Shaping a nanobody against archaeal MoaE

A tryptophan on a strand is the most distinctive residue of the site considered here, its broad indole ring accompanied by a second tryptophan, two tyrosines and several charged helical residues. The target is the archaeal molybdenum cofactor biosynthesis protein MoaE, and the binder is a nanobody. Structures and outcomes alike are computed rather than measured, with each mutation judged by how a predicted interface scores.

Target sequence: MKVRIDSGEIDIEGMVREINNERNGAIVTFLGTVRNENNGKKVKKIVYDAYLPMAVYEMERICDEAYHKFNLIDLSVHHRIGEFFPGDYVVFIAVSSAHRDEAFQACRFIIDGIKESVPIWKKEFYEDGSEWILPP

Starting nanobody: EVQLVESGGGLVQPGGSLRLSCVGSGRLSDYNFVGWYRQAPGQEPEFLARIFKKGKTVYADSVKGRFTISRDLAKSTVYLQMDYLKPEDTAVYYCNAVLFSRPEEAWGQGTQVTVSS

This is the structural model for those sequences.
Amino acid sequence: MKVRIDSGEIDIEGMVREINNERNGAIVTFLGTVRNENNGKKVKKIVYDAYLPMAVYEMERICDEAYHKFNLIDLSVHHRIGEFFPGDYVVFIAVSSAHRDEAFQACRFIIDGIKESVPIWKKEFYEDGSEWILPP
Amino acid sequence: EVQLVESGGGLVQPGGSLRLSCVGSGRLSDYNFVGWYRQAPGQEPEFLARIFKKGKTVYADSVKGRFTISRDLAKSTVYLQMDYLKPEDTAVYYCNAVLFSRPEEAWGQGTQVTVSS
């Protein structure tokens, strides 16, 4: 199990390779990207900020919960912080399990948990201003 | 602006109990979490307990089983129940909150807890 929150580029192939295992029957991934539009406004860029010690702690707790609840074999999560532009990758989740249903459920559980309780904030910038965005 | 006010500190004998209160200027749903720290003279602040927006709680190992964090949503109040107090629990106790919507942190003024015979 690996949790990472920093400004580094997401290594999709590497993260999938890290959790590849002969016991796996499924690997499910989620890739979050920056959209160029939100609520009818053109998004020029976004900033992700975090309360970092707590963000790491809470993300590890969510991942540990998912690991046991869904009987996962392995998982890896990388959320970026800093400044990003439309098309950039900002979060990647990879989970593995013996059967696909557990992997789908776990991946959903992790991303929903991150948005619900991890202190990571998104600020969107438009031509006419900026605002901090609540998770949907 | 977010303001937090602690109360309930005081002098207590070893083995005694106190309940601290933290009242916020907003609703508890406005915070990602509310927590308690303490600081003794000459030491770094120590995390004690935290309650998240959805009600999950986290405790430092040093106080697990003796301290209990809880809340009253209607009163916008978070509590720290402290049982079986020891002289080493003597410190200024602070509540702290971080907003859900933006990276803003608030701290209370602190309340003194003294455990002494």

Residues are numbered sequentially along each chain, with no antibody numbering scheme. Every mutation is in the binder, and each variant is built on and compared with the best design so far, called the template.

The first variant, R50S in CDR2, is predicted to bind worse than the starting design. A long, positively charged side chain gives way to a small hydroxyl. Neither nanobody can be placed reliably on the target, so contacts cannot explain the difference, and the starting design remains the template.

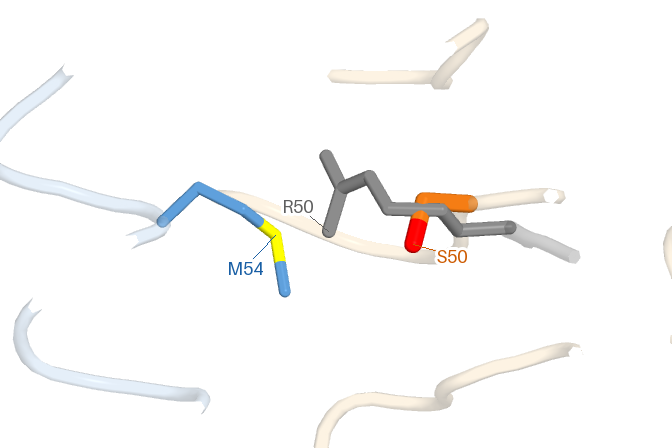
R50S is shown near target M54, with the old side chain in gray, the new one in orange and the target residue in blue. These views use one predicted model apiece and draw its polar contacts as dashes; the text counts only contacts that most of the models share.

F52Q, also in CDR2, is inferior by the score. It trades an aromatic ring for a flexible polar amide. Losing a flat hydrophobic surface may be the cost, but without a dependable pose for either design this is only a chemical guess. F52 stays.

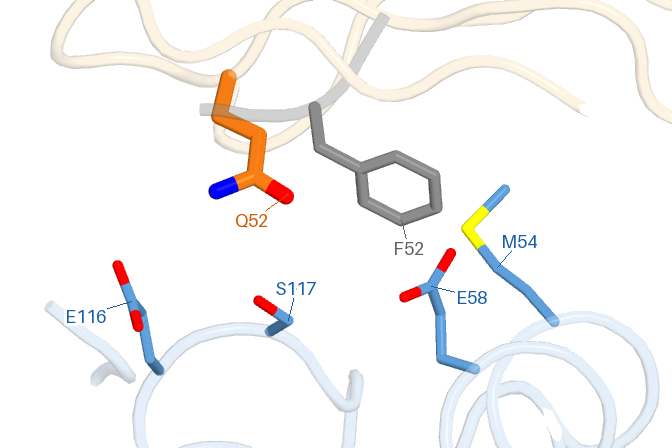
F52Q is shown with target M54, E58, E116 and S117.

The CDR2 pair K53R+K54H is predicted to bind better. The nanobody now settles into a pose that can be interpreted, in which H54 rests against target E116 and R53 makes no consistent contact with the target. Histidine offers a compact, usually neutral ring in place of a mobile lysine, which may suit this surface. The mutations arrive together, however, so neither can take the credit alone. Both enter the template.

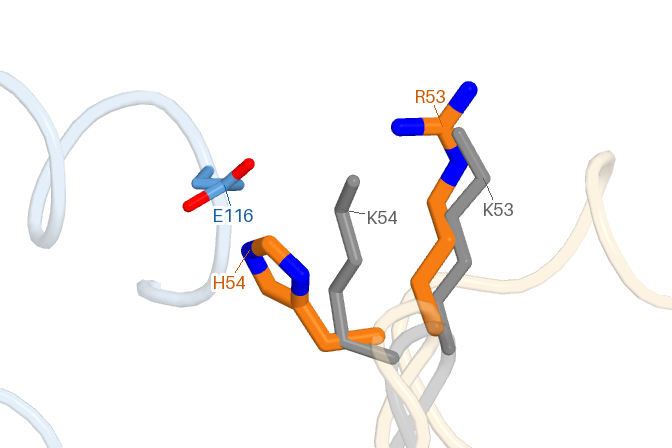
K53R+K54H is shown with target E116.

The calculation disfavors F100I in CDR3. In the template, F100 makes a backbone hydrogen bond to target W121 and lies against target loop residues L134 and P135. With isoleucine, the binding pose becomes uncertain. Isoleucine is still hydrophobic, so the loss suggests that the shape and reach of the phenyl ring matter.

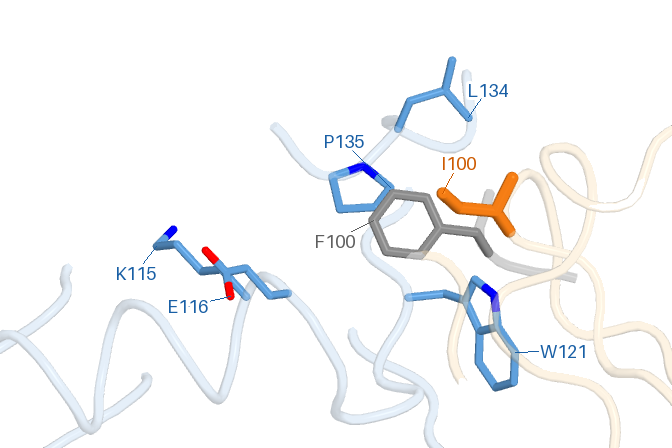
F100I is shown among target K115, E116, W121, L134 and P135.

N32P in CDR1 is predicted to bind far worse. The template's N32 hydrogen-bonds to the backbone of target S117 and sits against target P119, whereas the variant has no reliable placement. Proline restricts the main chain and removes its amide hydrogen, which may distort CDR1 where it approaches the target.

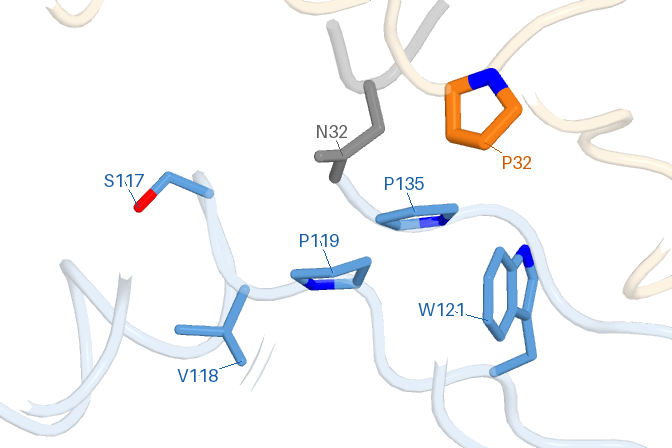
N32P is shown with target S117, V118, P119, W121 and P135.

At the same position, N32E is inferior by the score. The contacts with target S117 and P119 can no longer be followed, because the pose is uncertain. A plausible reason is that a carboxylate is costly to remove from water and makes a poor neighbor for backbone carbonyls and a nonpolar proline ring. The template keeps N32.

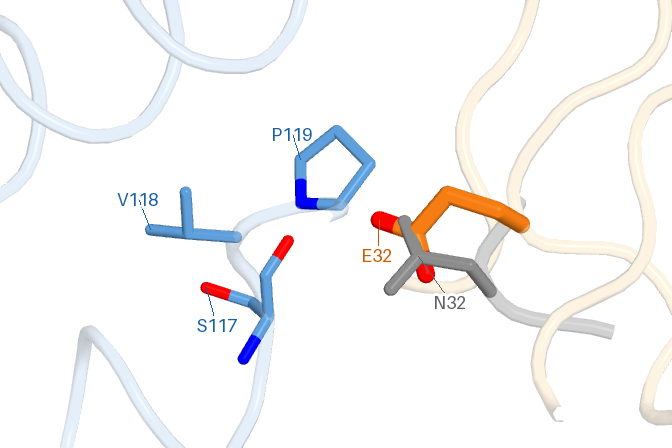
N32E is shown beside target S117, V118 and P119.

E105P in CDR3 is strongly disfavored by the calculation. E105 both hydrogen-bonds to target Y51 and leans against it, a natural pairing because a tyrosine hydroxyl can donate to a carboxylate. The proline variant finds no convincing pose. It removes the polar side chain and constrains the backbone at once, and either change could be responsible.

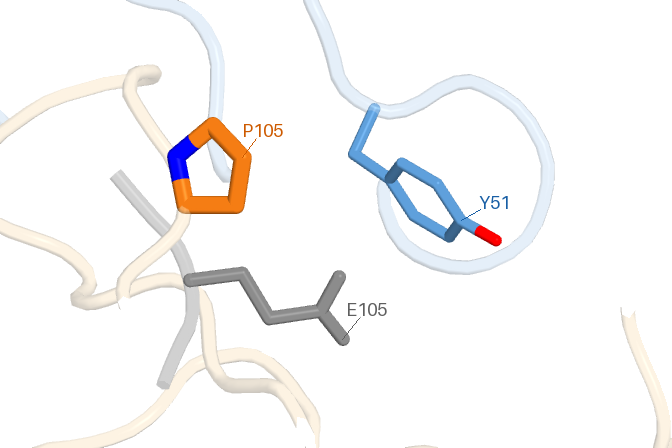
E105P is shown next to target Y51.

N32M is predicted to bind about as well as the template. Methionine gives up the hydrogen bond to the backbone of target S117 but fits against both S117 and P119. That bond therefore appears replaceable, perhaps because a flexible, uncharged side chain can compensate through packing. With no clear gain, the mutation is not carried forward.

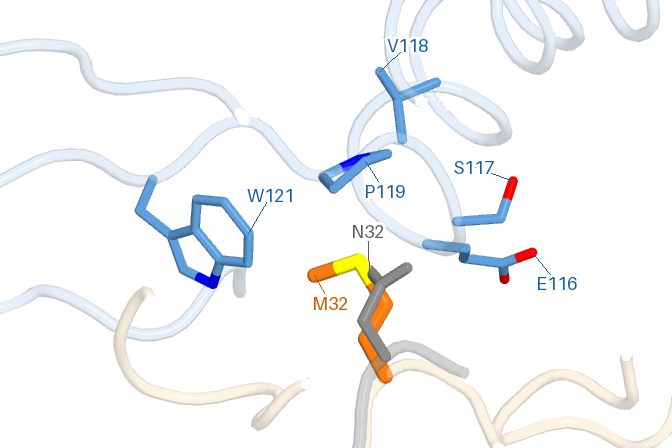
N32M is shown with target E116, S117, V118, P119 and W121.

By the score, P103E in CDR3 is far inferior. P103 nestles against target W121 and W132, as proline rings often do with aromatic faces, and the variant loses a dependable pose. Glutamate probably sacrifices both this fit and the stiffness of the loop. It may also bring a negative charge too close to target D49.

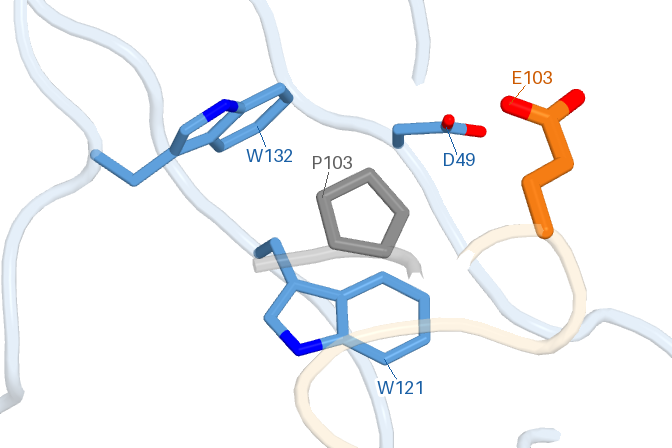
P103E is laid onto the template's pose, with target D49, W121 and W132.

Next door, R102L is predicted to bind much worse. The template's R102 lies against target W132, while the leucine variant cannot be placed with confidence. A hydrophobic replacement is not automatically a better partner for tryptophan. Arginine's long chain and flat, positive guanidinium group can both associate with an indole, and leucine may lack the necessary reach or charge.

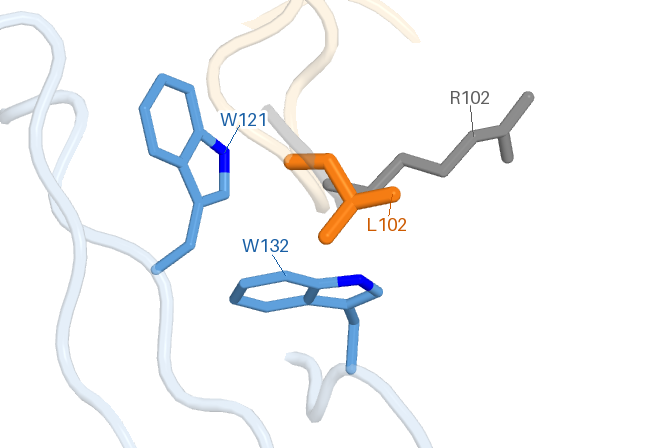
R102L is overlaid on the template's pose, with target W121 and W132.

The calculation strongly disfavors H54D+F100Y. In the template, H54 contacts target E116 and F100 engages target W121, L134 and P135, but no trustworthy pose survives the double change. Aspartate could be repelled by E116, and the added tyrosine hydroxyl could be awkward among nonpolar neighbors. This variant cannot separate the two explanations.

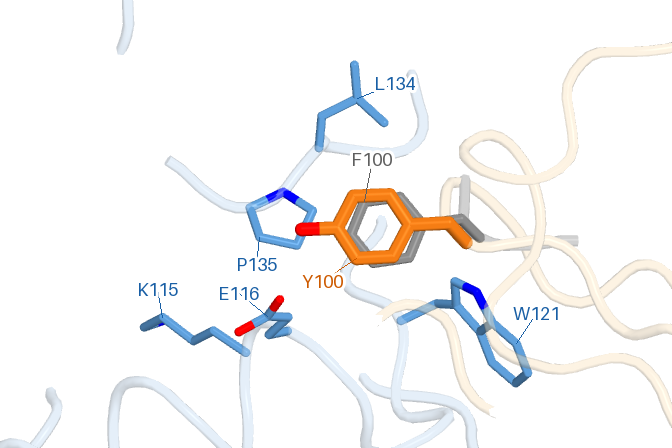
F100Y is shown with target K115, E116, W121, L134 and P135.

V98I+F100L, a pair within CDR3, is inferior by the score. V98 fits against target Y51 and W121, and F100 adds its backbone bond to W121 and its packing with target L134 and P135. Both replacements remain hydrophobic, yet the pose becomes unreliable. The extra carbon at 98 may crowd the site, or leucine may be a poor substitute for the ring at 100, as isoleucine is.

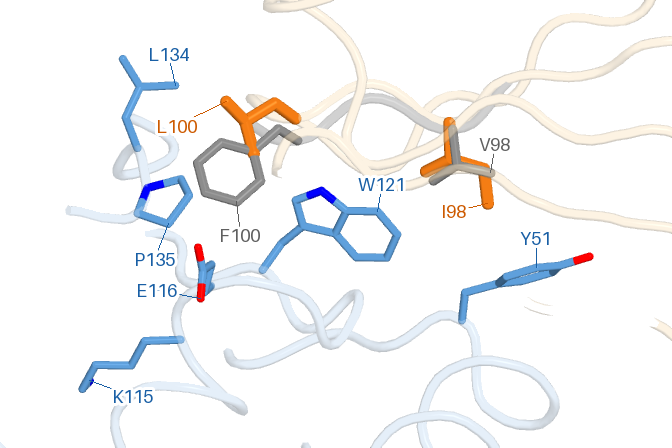
V98I+F100L is shown with target Y51, W121, L134 and P135.

With H54G+R102V, the nanobody is predicted to bind far worse. Glycine removes the ring that meets target E116, and valine greatly shortens the side chain that meets target W132. The resulting pose is too uncertain to read. The outcome agrees with R102L, although the share due to glycine is unknown.

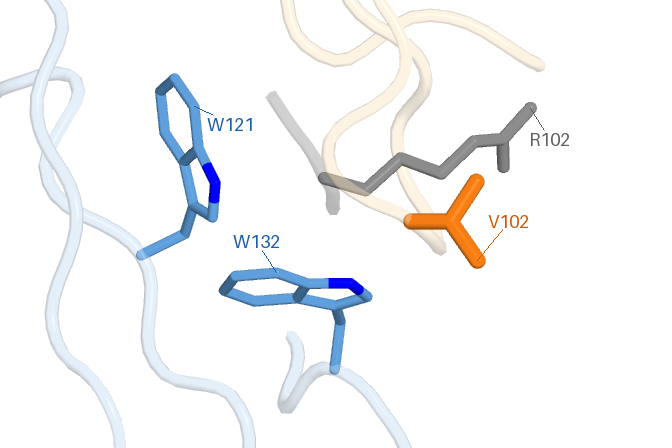
R102V is shown beside target W121 and W132.

N32S+F100N is heavily disfavored by the calculation. The template uses N32 against target S117 and P119, and F100 against target W121, L134 and P135. The variant puts smaller, polar residues at both positions and has no well-defined placement. Lost packing is a reasonable inference, but it cannot be assigned to one mutation. The template still carries only K53R+K54H.

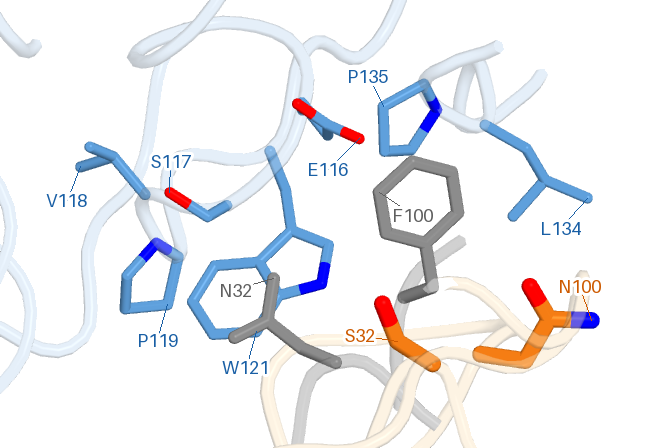
N32S+F100N is shown with target S117, P119, W121, L134 and P135.

V58N in CDR2 is superior by the score. Valine only grazes target Y57 and E58, whereas asparagine makes fuller contact with Y57. The neighbors change too: binder F52 gains contact with target Y57, and binder H54 leaves target E116 to form hydrogen bonds with target E58 and R61. Histidine can donate through one ring nitrogen and accept through the other, which suits such an acidic and basic pair. The benefit may thus come partly from a resettling of CDR2 on the helix. V58N joins the template.

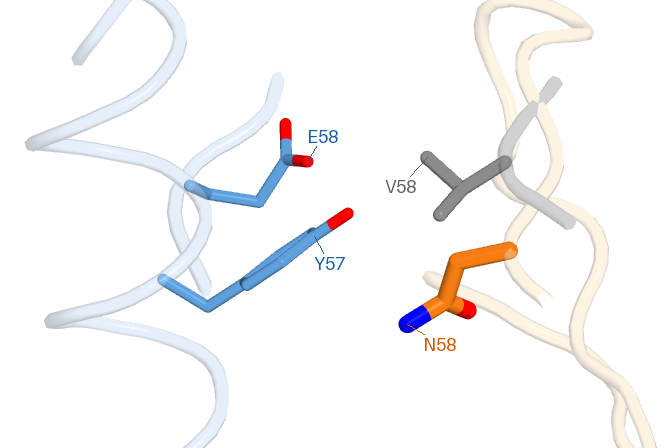
V58N is shown against target Y57 and E58.

R50S, now made on this template, is predicted to bind better. Serine touches target M54, as arginine does, so the informative changes lie elsewhere. Binder F33 gains contact with target P119, framework residue F47 reaches target M54, and binder N96 forms a hydrogen bond to target Y51. In exchange, binder F52, H54 and F100 lose their packing with target Y57, R61 and E116, respectively.

The smaller side chain may let the surrounding surface settle more closely on the target. The same mutation is disfavored in the starting design, so its value appears to depend on the CDR2 changes adopted since then. A mutation rejected in one background can be worth testing in another. R50S is carried forward.

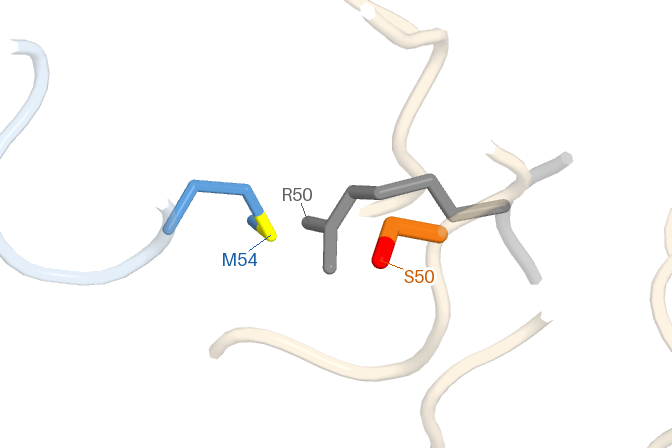
R50S is shown beside target M54.

The calculation disfavors F52V. The phenyl ring spans target M54 and E58, while valine reaches only E58. Binder H54 also loses its hydrogen bond to target E58 and returns to contact with target E116. A new hydrogen bond from binder N58 to target E58 apparently does not compensate. The ring at 52 may both cover the methionine and help hold CDR2 in position.

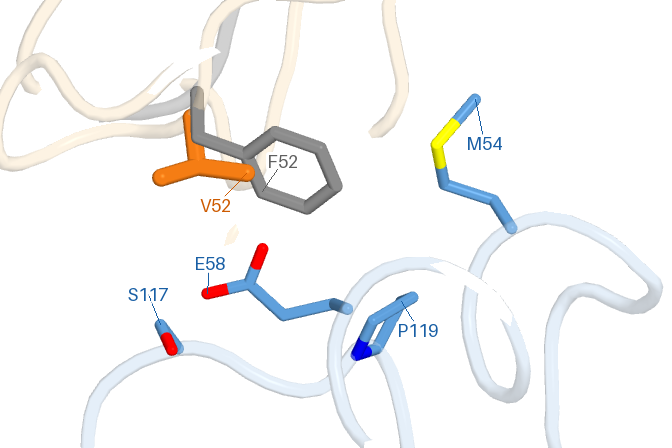
F52V is shown with target M54, E58, S117 and P119.

F52I is far inferior by the score. Isoleucine loses the contact with target M54 and merely brushes target E58, R61 and S117, and the bond from binder H54 to target E58 again disappears. Together with the glutamine and valine variants, this suggests a need for a flat aromatic side chain. The contacts do not fully explain why isoleucine costs more than valine.

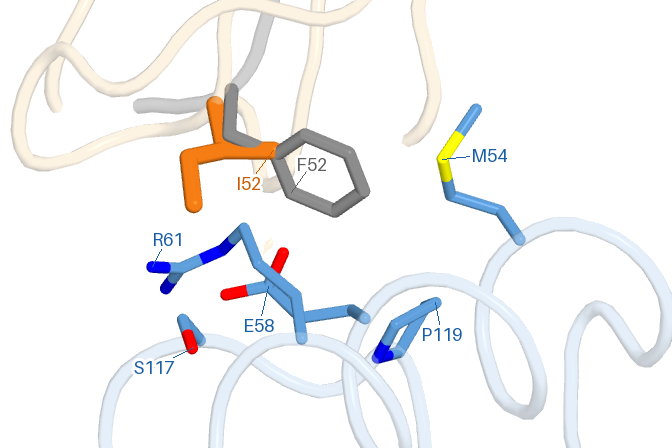
F52I is shown with target M54, E58, R61, S117 and P119.

The best design overall carries R50S+K53R+K54H+V58N, all in CDR2. It is predicted to bind far better than the starting nanobody, although confidence in its modelled interface is only moderate.

Final nanobody: EVQLVESGGGLVQPGGSLRLSCVGSGRLSDYNFVGWYRQAPGQEPEFLASIFRHGKTNYADSVKGRFTISRDLAKSTVYLQMDYLKPEDTAVYYCNAVLFSRPEEAWGQGTQVTVSS

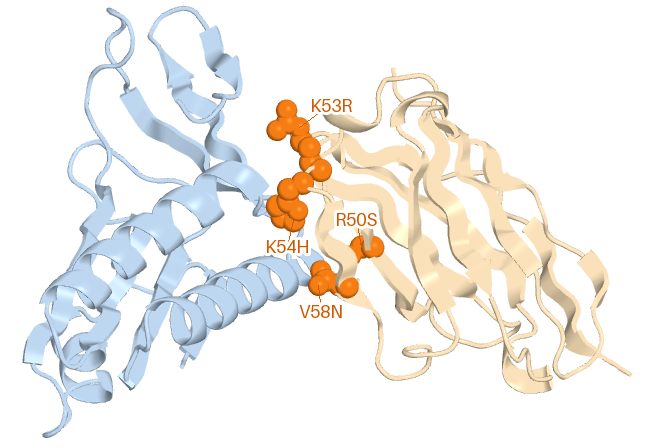
The whole final complex is shown with the target in pale blue, the binder in pale orange and the side chains that differ from the start as orange spheres.

Against this target, the predictions favor a CDR3 that closely fits the aromatic residues Y51, W121 and W132. Binder L99 and F100 make backbone hydrogen bonds to W121, while binder N96 and E105 supply polar partners for Y51. The preferred packing comes from a compact valine at 98, a phenyl ring at 100 against target L134, an arginine at 102 along W132 and a proline at 103 against both tryptophans. In CDR1, position 32 accepts uncharged asparagine or methionine beside target S117 and P119, and F33 touches target Y51, M54 and P119.

On the target helix, the predictions favor phenylalanine at binder position 52 and, once the rest of CDR2 is adapted, a small serine at 50, both against target M54 alongside framework F47. Binder H54 pairs with target E58 and R61, and binder N58 rests on target Y57. Binder K56 lies close to the like-charged target R61, a possible liability that remains untested. The roles of binder F33, F47, N96 and L99 rest on modelled contacts alone, and positions 53, 54 and 98 change only in double variants.

The calculation argues against proline at binder positions 32 and 105, glutamate at 32 and 103, leucine at 102, and branched aliphatic replacements for the rings at 52 and 100. Hydrophobicity alone appears insufficient here: the favored design preserves the shapes that meet the target's tryptophans and offers the helix a mix of aromatic and neutral polar side chains.